The target is an SRPBCC domain-containing protein from an unclassified Rhodococcus.

Target sequence: MTEKSFRYQIAVADLFSLLISEDAAGQWMGAVVELEPEAGGVVVVAAPGWPVVSGHVESIRQPDSVTFVWRAPDWPGPLRTVITLEPEADGARLRLTETGYGTDDDLLRRRDYLWSHWLVRLAATGAQYRPGGGAGRKYRK

Starting nanobody, numbered sequentially along the chain: DVQLQESGGGLVQAGGSLRLSCAASGSIFDLLSIGWWRQAPGKEREFVARIDNGTSTRLADSVKGRFTISIDSAENTLALQMNRLKPEDTAVYYCFAIKNYLYWGQGTQVTVSS

Modelled complex:
């Protein structure tokens, strides 16, 4: 089982929008992401040079919970990834659990490392994203 | 492996039209997704349009009403019809496909003069 707990200085609703936006997820995952943010919606994560991860949104509750069930060809079976957000005084706490590894310790280690990397990048993506004024901010030149 | 080859790029005046084609080496109907991204100089690649599972289309908001995406099943090609082109549409256009991996074409230049 992979478990993560990360704190962000981003409001719950804004952080959640970064999690369920395919454009934003493409940035913090470093991948082409296709995502329909509704129960039963398709999710695809296509990172260059890696087997594609694909599946569906098992459940979603705006603004604080989303669950994916997804797999890649090199996995022994599907993984289930639960993400929940809780408000804190100056932002939000993200909790992640991922299950389904069985006895595949190599997959567990790879996914654990990858989620730590992605959740750090999520902070960087959120820092560039400004509520109200920053939501539509574009690169200059 | 999926091999992709774009064609149909070029120079066009603002308000004009171009049609891009992307030839795929395997059946397009075996792909999870096939579509287009574009990259303007000094910018990140941005999504343009795609077809999921051969039937469901999605376009970026910036091109809705101007661009149309379609599959020619007889030729096994993806097409992007681009109408009412603007200077902001100037970019290298990349065909992409998603199957077991993400595959990219080499890109075709589209230049829209004002």
């Amino acid at each position: 089982m992979t478990e993560k707990s990360f704190r962000y200085q981003i409001a719950v609703a804004d952080l959640f929008s970064l999690l369920i936006s395919e454009d934003a997820a493409g940035q913090w995952m470093g991948a082409v992401v296709e995502l329909e943010p509704e129960a039963g919606g398709v999710v695809v994560v296509a990172a260059p040079g890696w087997p594609v991860v694909s599946g569906h949104v098992e459940s979603i509750r705006q603004p604080d919970s989303v669950t994916f069930v997804w797999r890649a060809p090199d996995w022994p079976g599907p993984l289930r990834t639960v993400i929940t957000l809780e408000p804190e005084a100056d932002g939000a706490r993200l909790r992640l659990t991922e299950t389904g590894y069985g006895t595949d310790d190599d997959l567990l280690r790879r996914r654990d490392y990858l989620w730590s990397h992605w959740l750090v990048r999520l902070a960087a993506t959120g820092a560039q994203y400004r509520p109200g004024g920053g939501a539509g901010r574009k690169y200059r030149k | 492996d999926v091999q992709l080859q774009e064609s149909g790029g070029g120079l066009v005046q603002a308000g004009g039209s171009l049609r891009l084609s992307c030839a795929a080496s395997g059946s397009i109907f075996d792909l999870l997704s096939i579509g287009w991204w574009r990259q303007a100089p000094g910018k990140e690649r941005e999504f343009v349009a795609r077809i999921d599972n051969g039937t469901s289309t999605r376009l970026a908001d910036s091109v809705k009403g101007r661009f149309t995406i379609s599959i020619d099943s007889a030729e096994n090609t993806l097409a992007l019809q681009m109408n009412r082109l603007k200077p902001e549409d100037t970019a290298v256009y990349y065909c992409f496909a998603i199957k077991n991996y993400l595959y990219w074409g080499q890109g075709t230049q589209v230049t829209v003069s004002s």

Every structure and binding outcome here is a computed prediction, not a measurement.

## Positions 50, 58 and 100

With p.Arg50His, p.Arg58Ala and p.Asn100Trp, the binder is predicted to bind far more weakly than its parent, the best design so far. In the parent, CDR2's Arg50 forms salt bridges with the target's Glu22 and Glu34, and Arg58 also pairs with Glu22. The variant cannot be placed reliably, but losing positive charge beside these acids is a plausible cause.

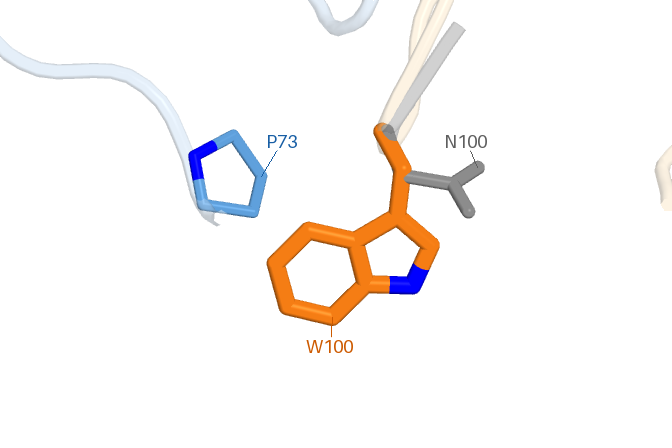
Position 100 near target Pro73, with p.Asn100Trp overlaid on the parent's pose (old side chain gray, new orange, target blue). Each close-up shows one of several predicted models, with close polar atoms joined by dashes; the description keeps to bonds found in a majority of the models.

## Positions 33 and 52

Put simply, p.Ser33Phe with p.Asp52Asn makes the binder stick less tightly in the model. In CDR1, Ser33's hydrogen bond to the target's Glu34 gives way to a phenyl ring against Glu34 and Val44, while Asn52 in CDR2 finds no lasting partner. The binder shifts, gaining framework contacts near the target's C-terminus but losing Arg50's bridge to Glu22. The ring may be too bulky here.

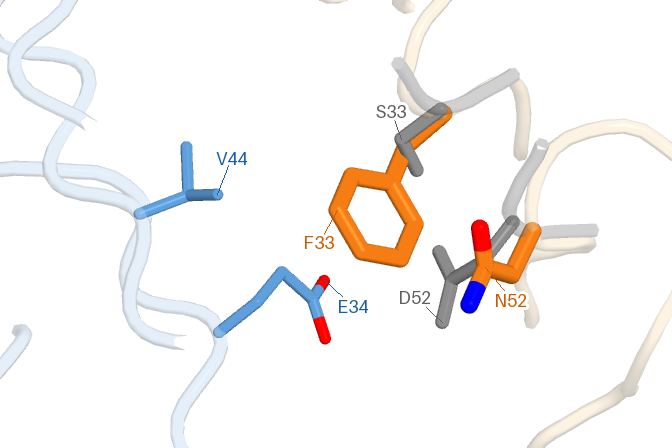
The p.Ser33Phe and p.Asp52Asn changes beside target Glu34 and Val44.

## Positions 52 and 102

Modeling suggests that with p.Asp52Asn and p.Leu102Val, the binder gains affinity. Asp52 holds a negative charge near the target's Glu34, whereas neutral Asn52 hydrogen-bonds to it, likely turning repulsion into attraction. In CDR3, the shorter Val102 keeps the target's Ala46 but loses Val32. This variant becomes the parent.

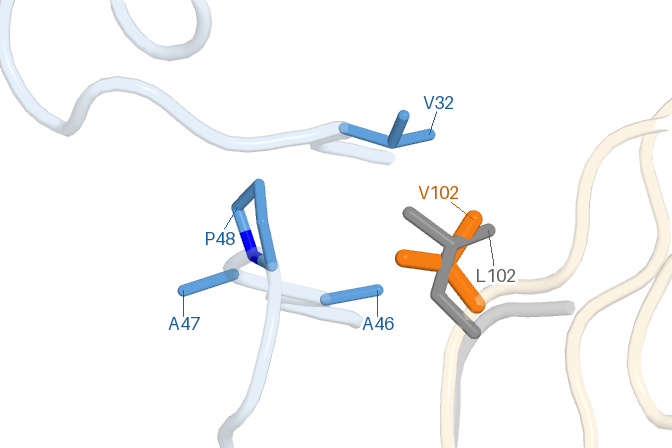
The p.Leu102Val change near target Val32, Ala46 and Pro48.

## Positions 33 and 100

Engineered into the parent, p.Ser33Arg and p.Asn100Tyr greatly loosen predicted binding. The parent's Ser33 hydrogen-bonds to the target's Glu34, and Asn100 in CDR3 bonds backbone to backbone with the target's Val52. Both replacements are larger and might crowd these sites, but no dependable pose emerges to show it.

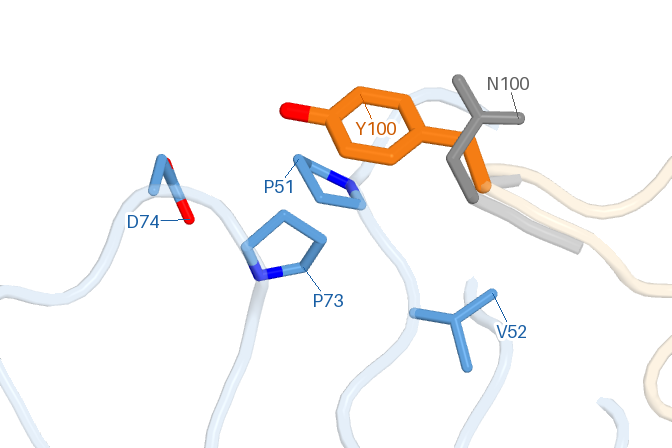
The p.Asn100Tyr change near target Pro51, Val52, Pro73 and Asp74.

## Position 102

Next to the parent, the p.Val102Leu variant is predicted to bind better. Leucine's extra reach restores hydrophobic contact with the target's Val32 alongside Ala46. This suggests the earlier gain comes from Asn52, despite the valine. The new parent carries Asn52 and Leu102.

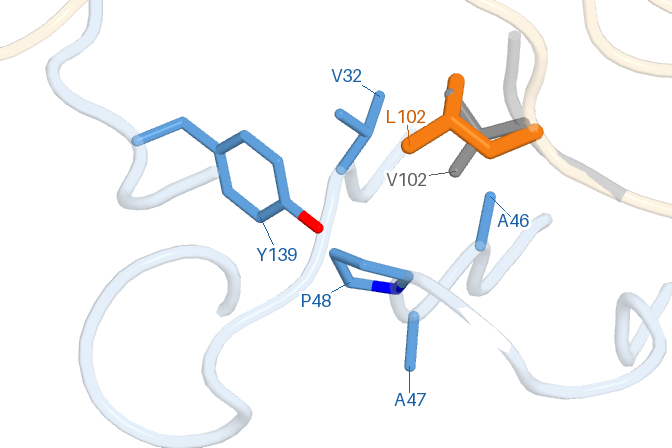
The p.Val102Leu change near target Val32, Ala46 and Pro48.

## Positions 32, 33 and 50

Computed against the parent, p.Leu32Phe, p.Ser33Gly and p.Arg50Glu are strongly negative for binding. In CDR1, Phe32 reaches the target's Val44, Val52 and Ser54 more fully than leucine, but Gly33 has no hydroxyl to offer the target's Glu34. Glu50 trades its salt bridges for a like charge beside Glu34, the pose moves, and Asn52 loses its hydrogen bond. Charge reversal is the likeliest cause, though it is not isolated.

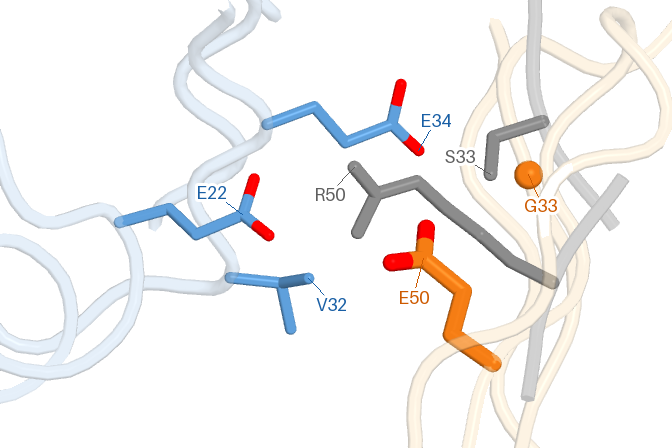
The p.Arg50Glu and p.Ser33Gly changes near target Glu22, Val32 and Glu34.

## Positions 98, 101 and 102

With p.Ile98Tyr, p.Tyr101Asn and p.Leu102Ile, the binder is expected to bind much more weakly. These CDR3 positions cover a nonpolar stretch of the target: Ile98 meets Val44, Ala46 and Val52, Tyr101 lies against Gly49, Trp50 and Pro51, and Leu102 touches Val32 and Ala46. Reshaping them together probably spoils the fit, although the variant's placement is too uncertain to say how.

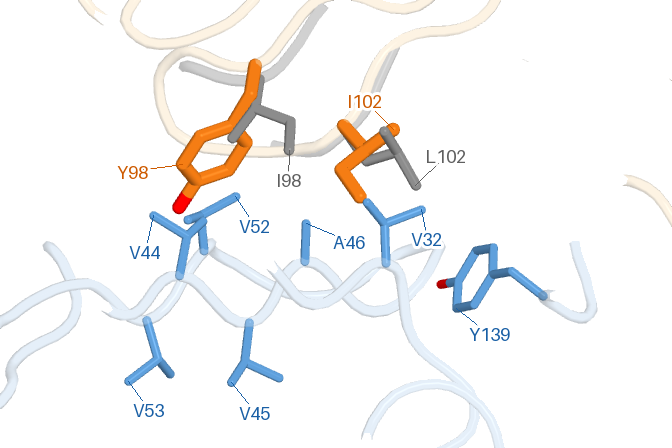
The p.Ile98Tyr and p.Leu102Ile changes overlaid on the parent's pose, near target Val32, Val44, Ala46 and Val52.

## Positions 54 and 101

In the model, p.Gly54Ala with p.Tyr101Arg makes the binder stick far less tightly. Ala54 in CDR2 adds only a glancing contact with the target's Val42. Arg101 gives up tyrosine's hold on the target's Gly49–Pro51 loop and merely brushes Val52.

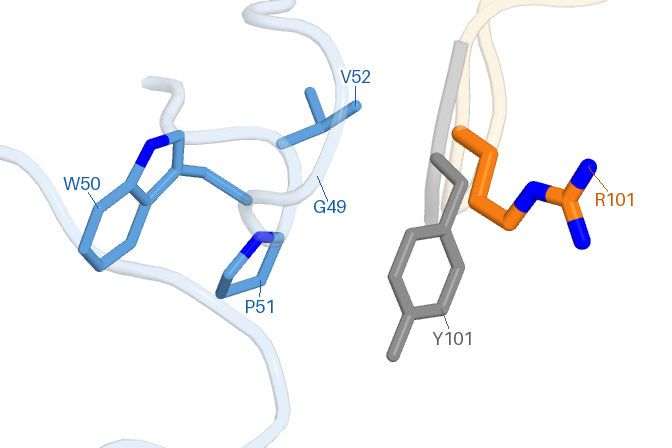
The p.Tyr101Arg change beside target Gly49, Trp50, Pro51 and Val52.

## Position 101

Modeling suggests that with p.Tyr101Arg alone, the binder loses affinity. Arginine only skims the target's Trp50, Pro51 and Val52, and a flexible, charged chain probably suits this loop less well than a flat ring. The loss is smaller than in the previous variant, implying an added cost from Ala54 that its contacts do not explain.

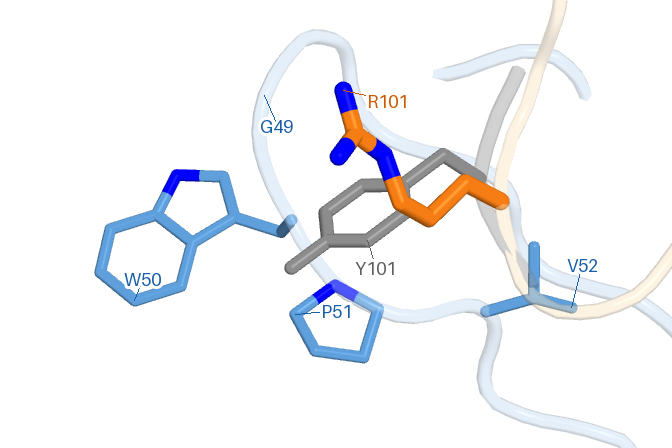
The p.Tyr101Arg change beside target Gly49, Trp50, Pro51 and Val52.

## Positions 58 and 101

Introduced together, p.Arg58Gln and p.Tyr101Asn sharply loosen predicted binding. Uncharged Gln58 forfeits the salt bridge to the target's Glu22 and just grazes Glu36. Small, polar Asn101 makes only faint contact with the target's Trp50 and Val52. Either loss could contribute.

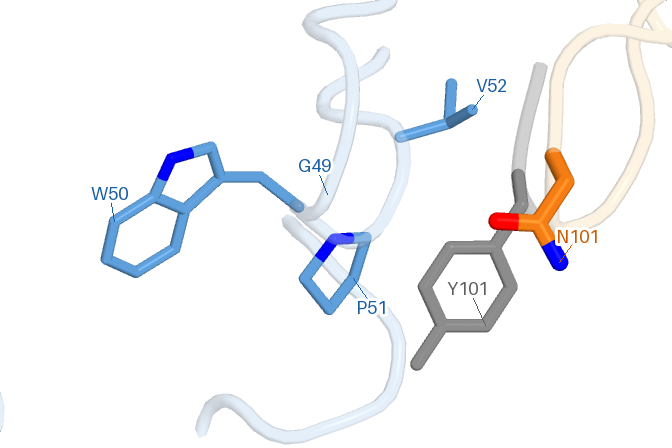
The p.Tyr101Asn change beside target Gly49, Trp50, Pro51 and Val52.

## Positions 50, 58 and 101

Next to the parent, the variant with p.Arg50Val, p.Arg58Trp and p.Tyr101Phe is predicted to bind far worse. It has no trustworthy pose. Phe101 retains an aromatic ring, so the likelier cause is the loss of the arginines that pair with the target's Glu22 and Glu34.

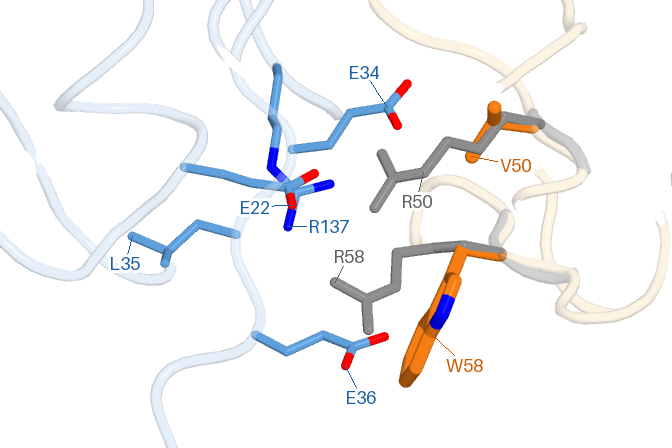
The p.Arg58Trp and p.Arg50Val changes overlaid on the parent's pose, near target Glu22, Glu34 and Glu36.

## Positions 32 and 33

For p.Leu32Thr with p.Ser33Arg, the computed outcome is strongly negative. Thr32 loses leucine's light contact with the target's Val52 and Ser54. Arg33 replaces serine's hydrogen bond with a salt bridge to the target's Glu34, but the binder shifts. Even a complementary charge may not pay off if its side chain is too long for the site.

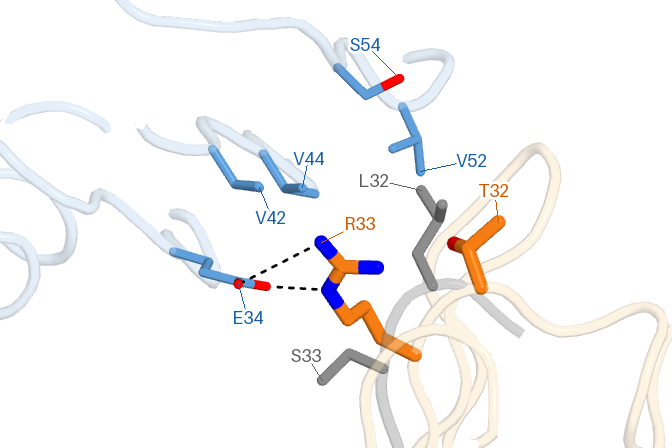
The p.Ser33Arg and p.Leu32Thr changes near target Glu34, Val44, Val52 and Ser54.

## Positions 29, 54 and 96

With p.Phe29Ser, p.Gly54Arg and p.Phe96Met, the binder is predicted to bind more strongly. Position 29 in CDR1 stays clear of the target, and Met96 in CDR3 lightly touches its Val32 as well as Glu34. Arg54 rests against the target's Val42, where glycine offers nothing.

Elsewhere in CDR2, Asn52 switches its hydrogen bond from the target's Glu34 to Glu36, Ser56 also bonds to Glu36, and Arg58 gains a salt bridge to Asp23. This richer network may explain the gain, though no single change can be credited. All three carry forward.

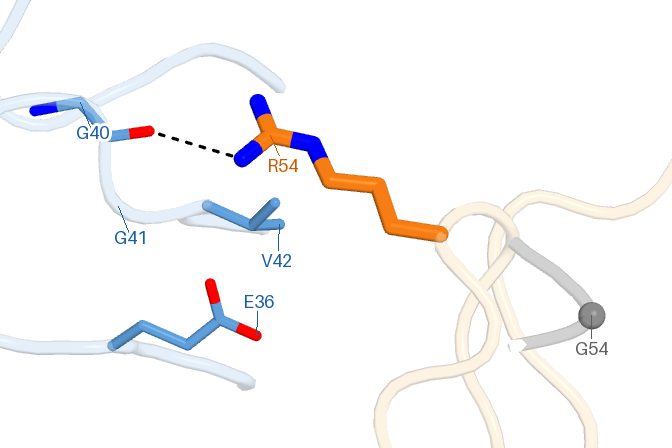
The p.Gly54Arg change near target Glu36 and Val42, with the earlier binder overlaid on the new pose.

## Positions 33, 58 and 98

Put simply, p.Ser33Asn, p.Arg58Tyr and p.Ile98Phe make the modeled binder stick much less tightly. Tyrosine cannot reproduce Arg58's salt bridges to the target's Glu22 and Asp23. The larger Asn33 and Phe98 may also fit poorly against the target's Glu34 and nearby valines, but without a credible pose these causes cannot be separated.

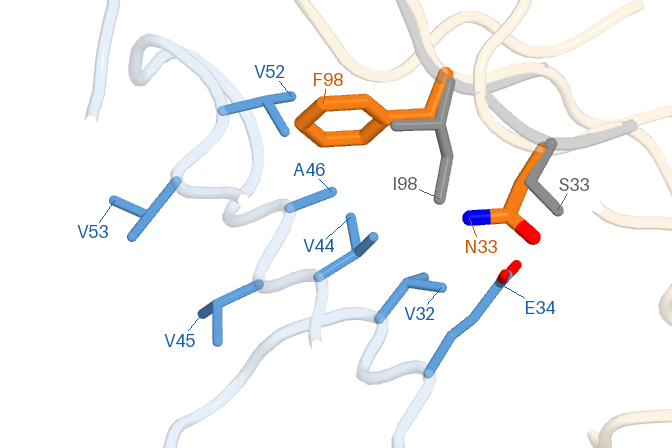
The p.Ile98Phe and p.Ser33Asn changes overlaid on the parent's pose, near target Glu34, Val44, Ala46 and Val52.

## Positions 96 and 100

Modeling suggests that with p.Met96Phe and p.Asn100Ser, the binder loses affinity. Phe96 drops a light contact with the target's Val32, while Ser100 keeps the backbone hydrogen bond to the target's Val52. Such small differences do not clearly explain the loss, and the parent stays.

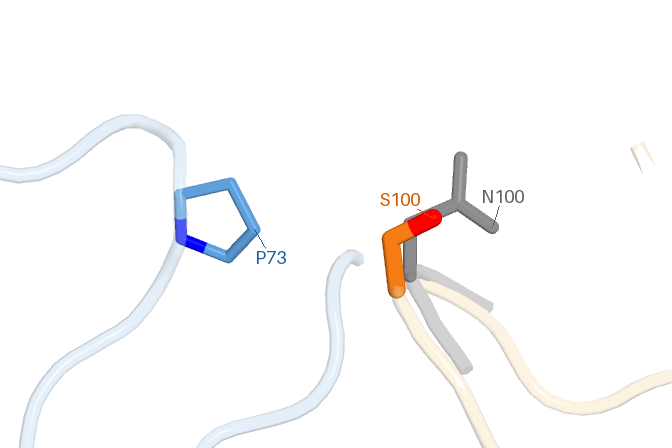
The p.Asn100Ser change near target Pro73.

## What this target wants

The best design carries p.Phe29Ser, p.Asp52Asn, p.Gly54Arg and p.Phe96Met. It has a confidently modeled interface and is predicted to bind far better than the starting nanobody.

Final sequence: DVQLQESGGGLVQAGGSLRLSCAASGSISDLLSIGWWRQAPGKEREFVARINNRTSTRLADSVKGRFTISIDSAENTLALQMNRLKPEDTAVYYCMAIKNYLYWGQGTQVTVSS

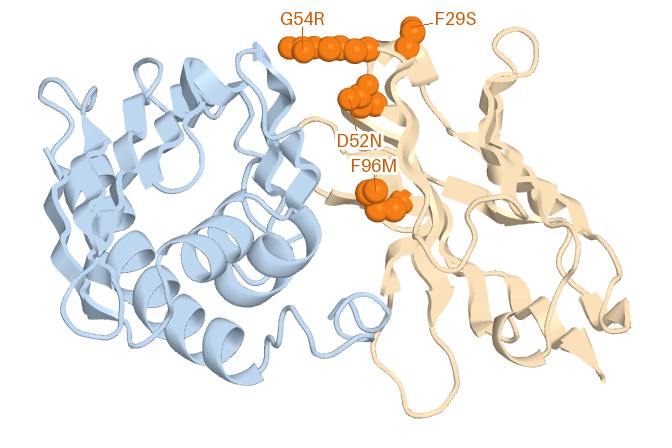
The final complex, with the target pale blue, the binder pale orange and side chains that differ from the start as orange spheres.

Facing the target's acidic Glu22, Asp23, Glu34 and Glu36, the predictions favor arginines at binder positions 50 and 58, a small serine at 33, and neutral hydrogen-bond donors such as Asn52 and Ser56. Ser29, Arg54 and Met96 are favored as a group.

Over the nonpolar surface from the target's Val32 to Val52, they favor Ile98, an aromatic Tyr101 and leucine rather than valine at 102. The framework's Trp37 and Trp104 also cover the target's Val32, and Asn100's backbone pairs with its Val52.

The predictions argue against negative charge near the target's Glu34, losing either salt-bridging arginine, bulk at binder positions 33, 98 or 100, and charged or small polar residues at 101. Most of these warnings rest on combined changes, so the preferences for Leu102 over valine and Tyr101 over arginine are the most directly supported.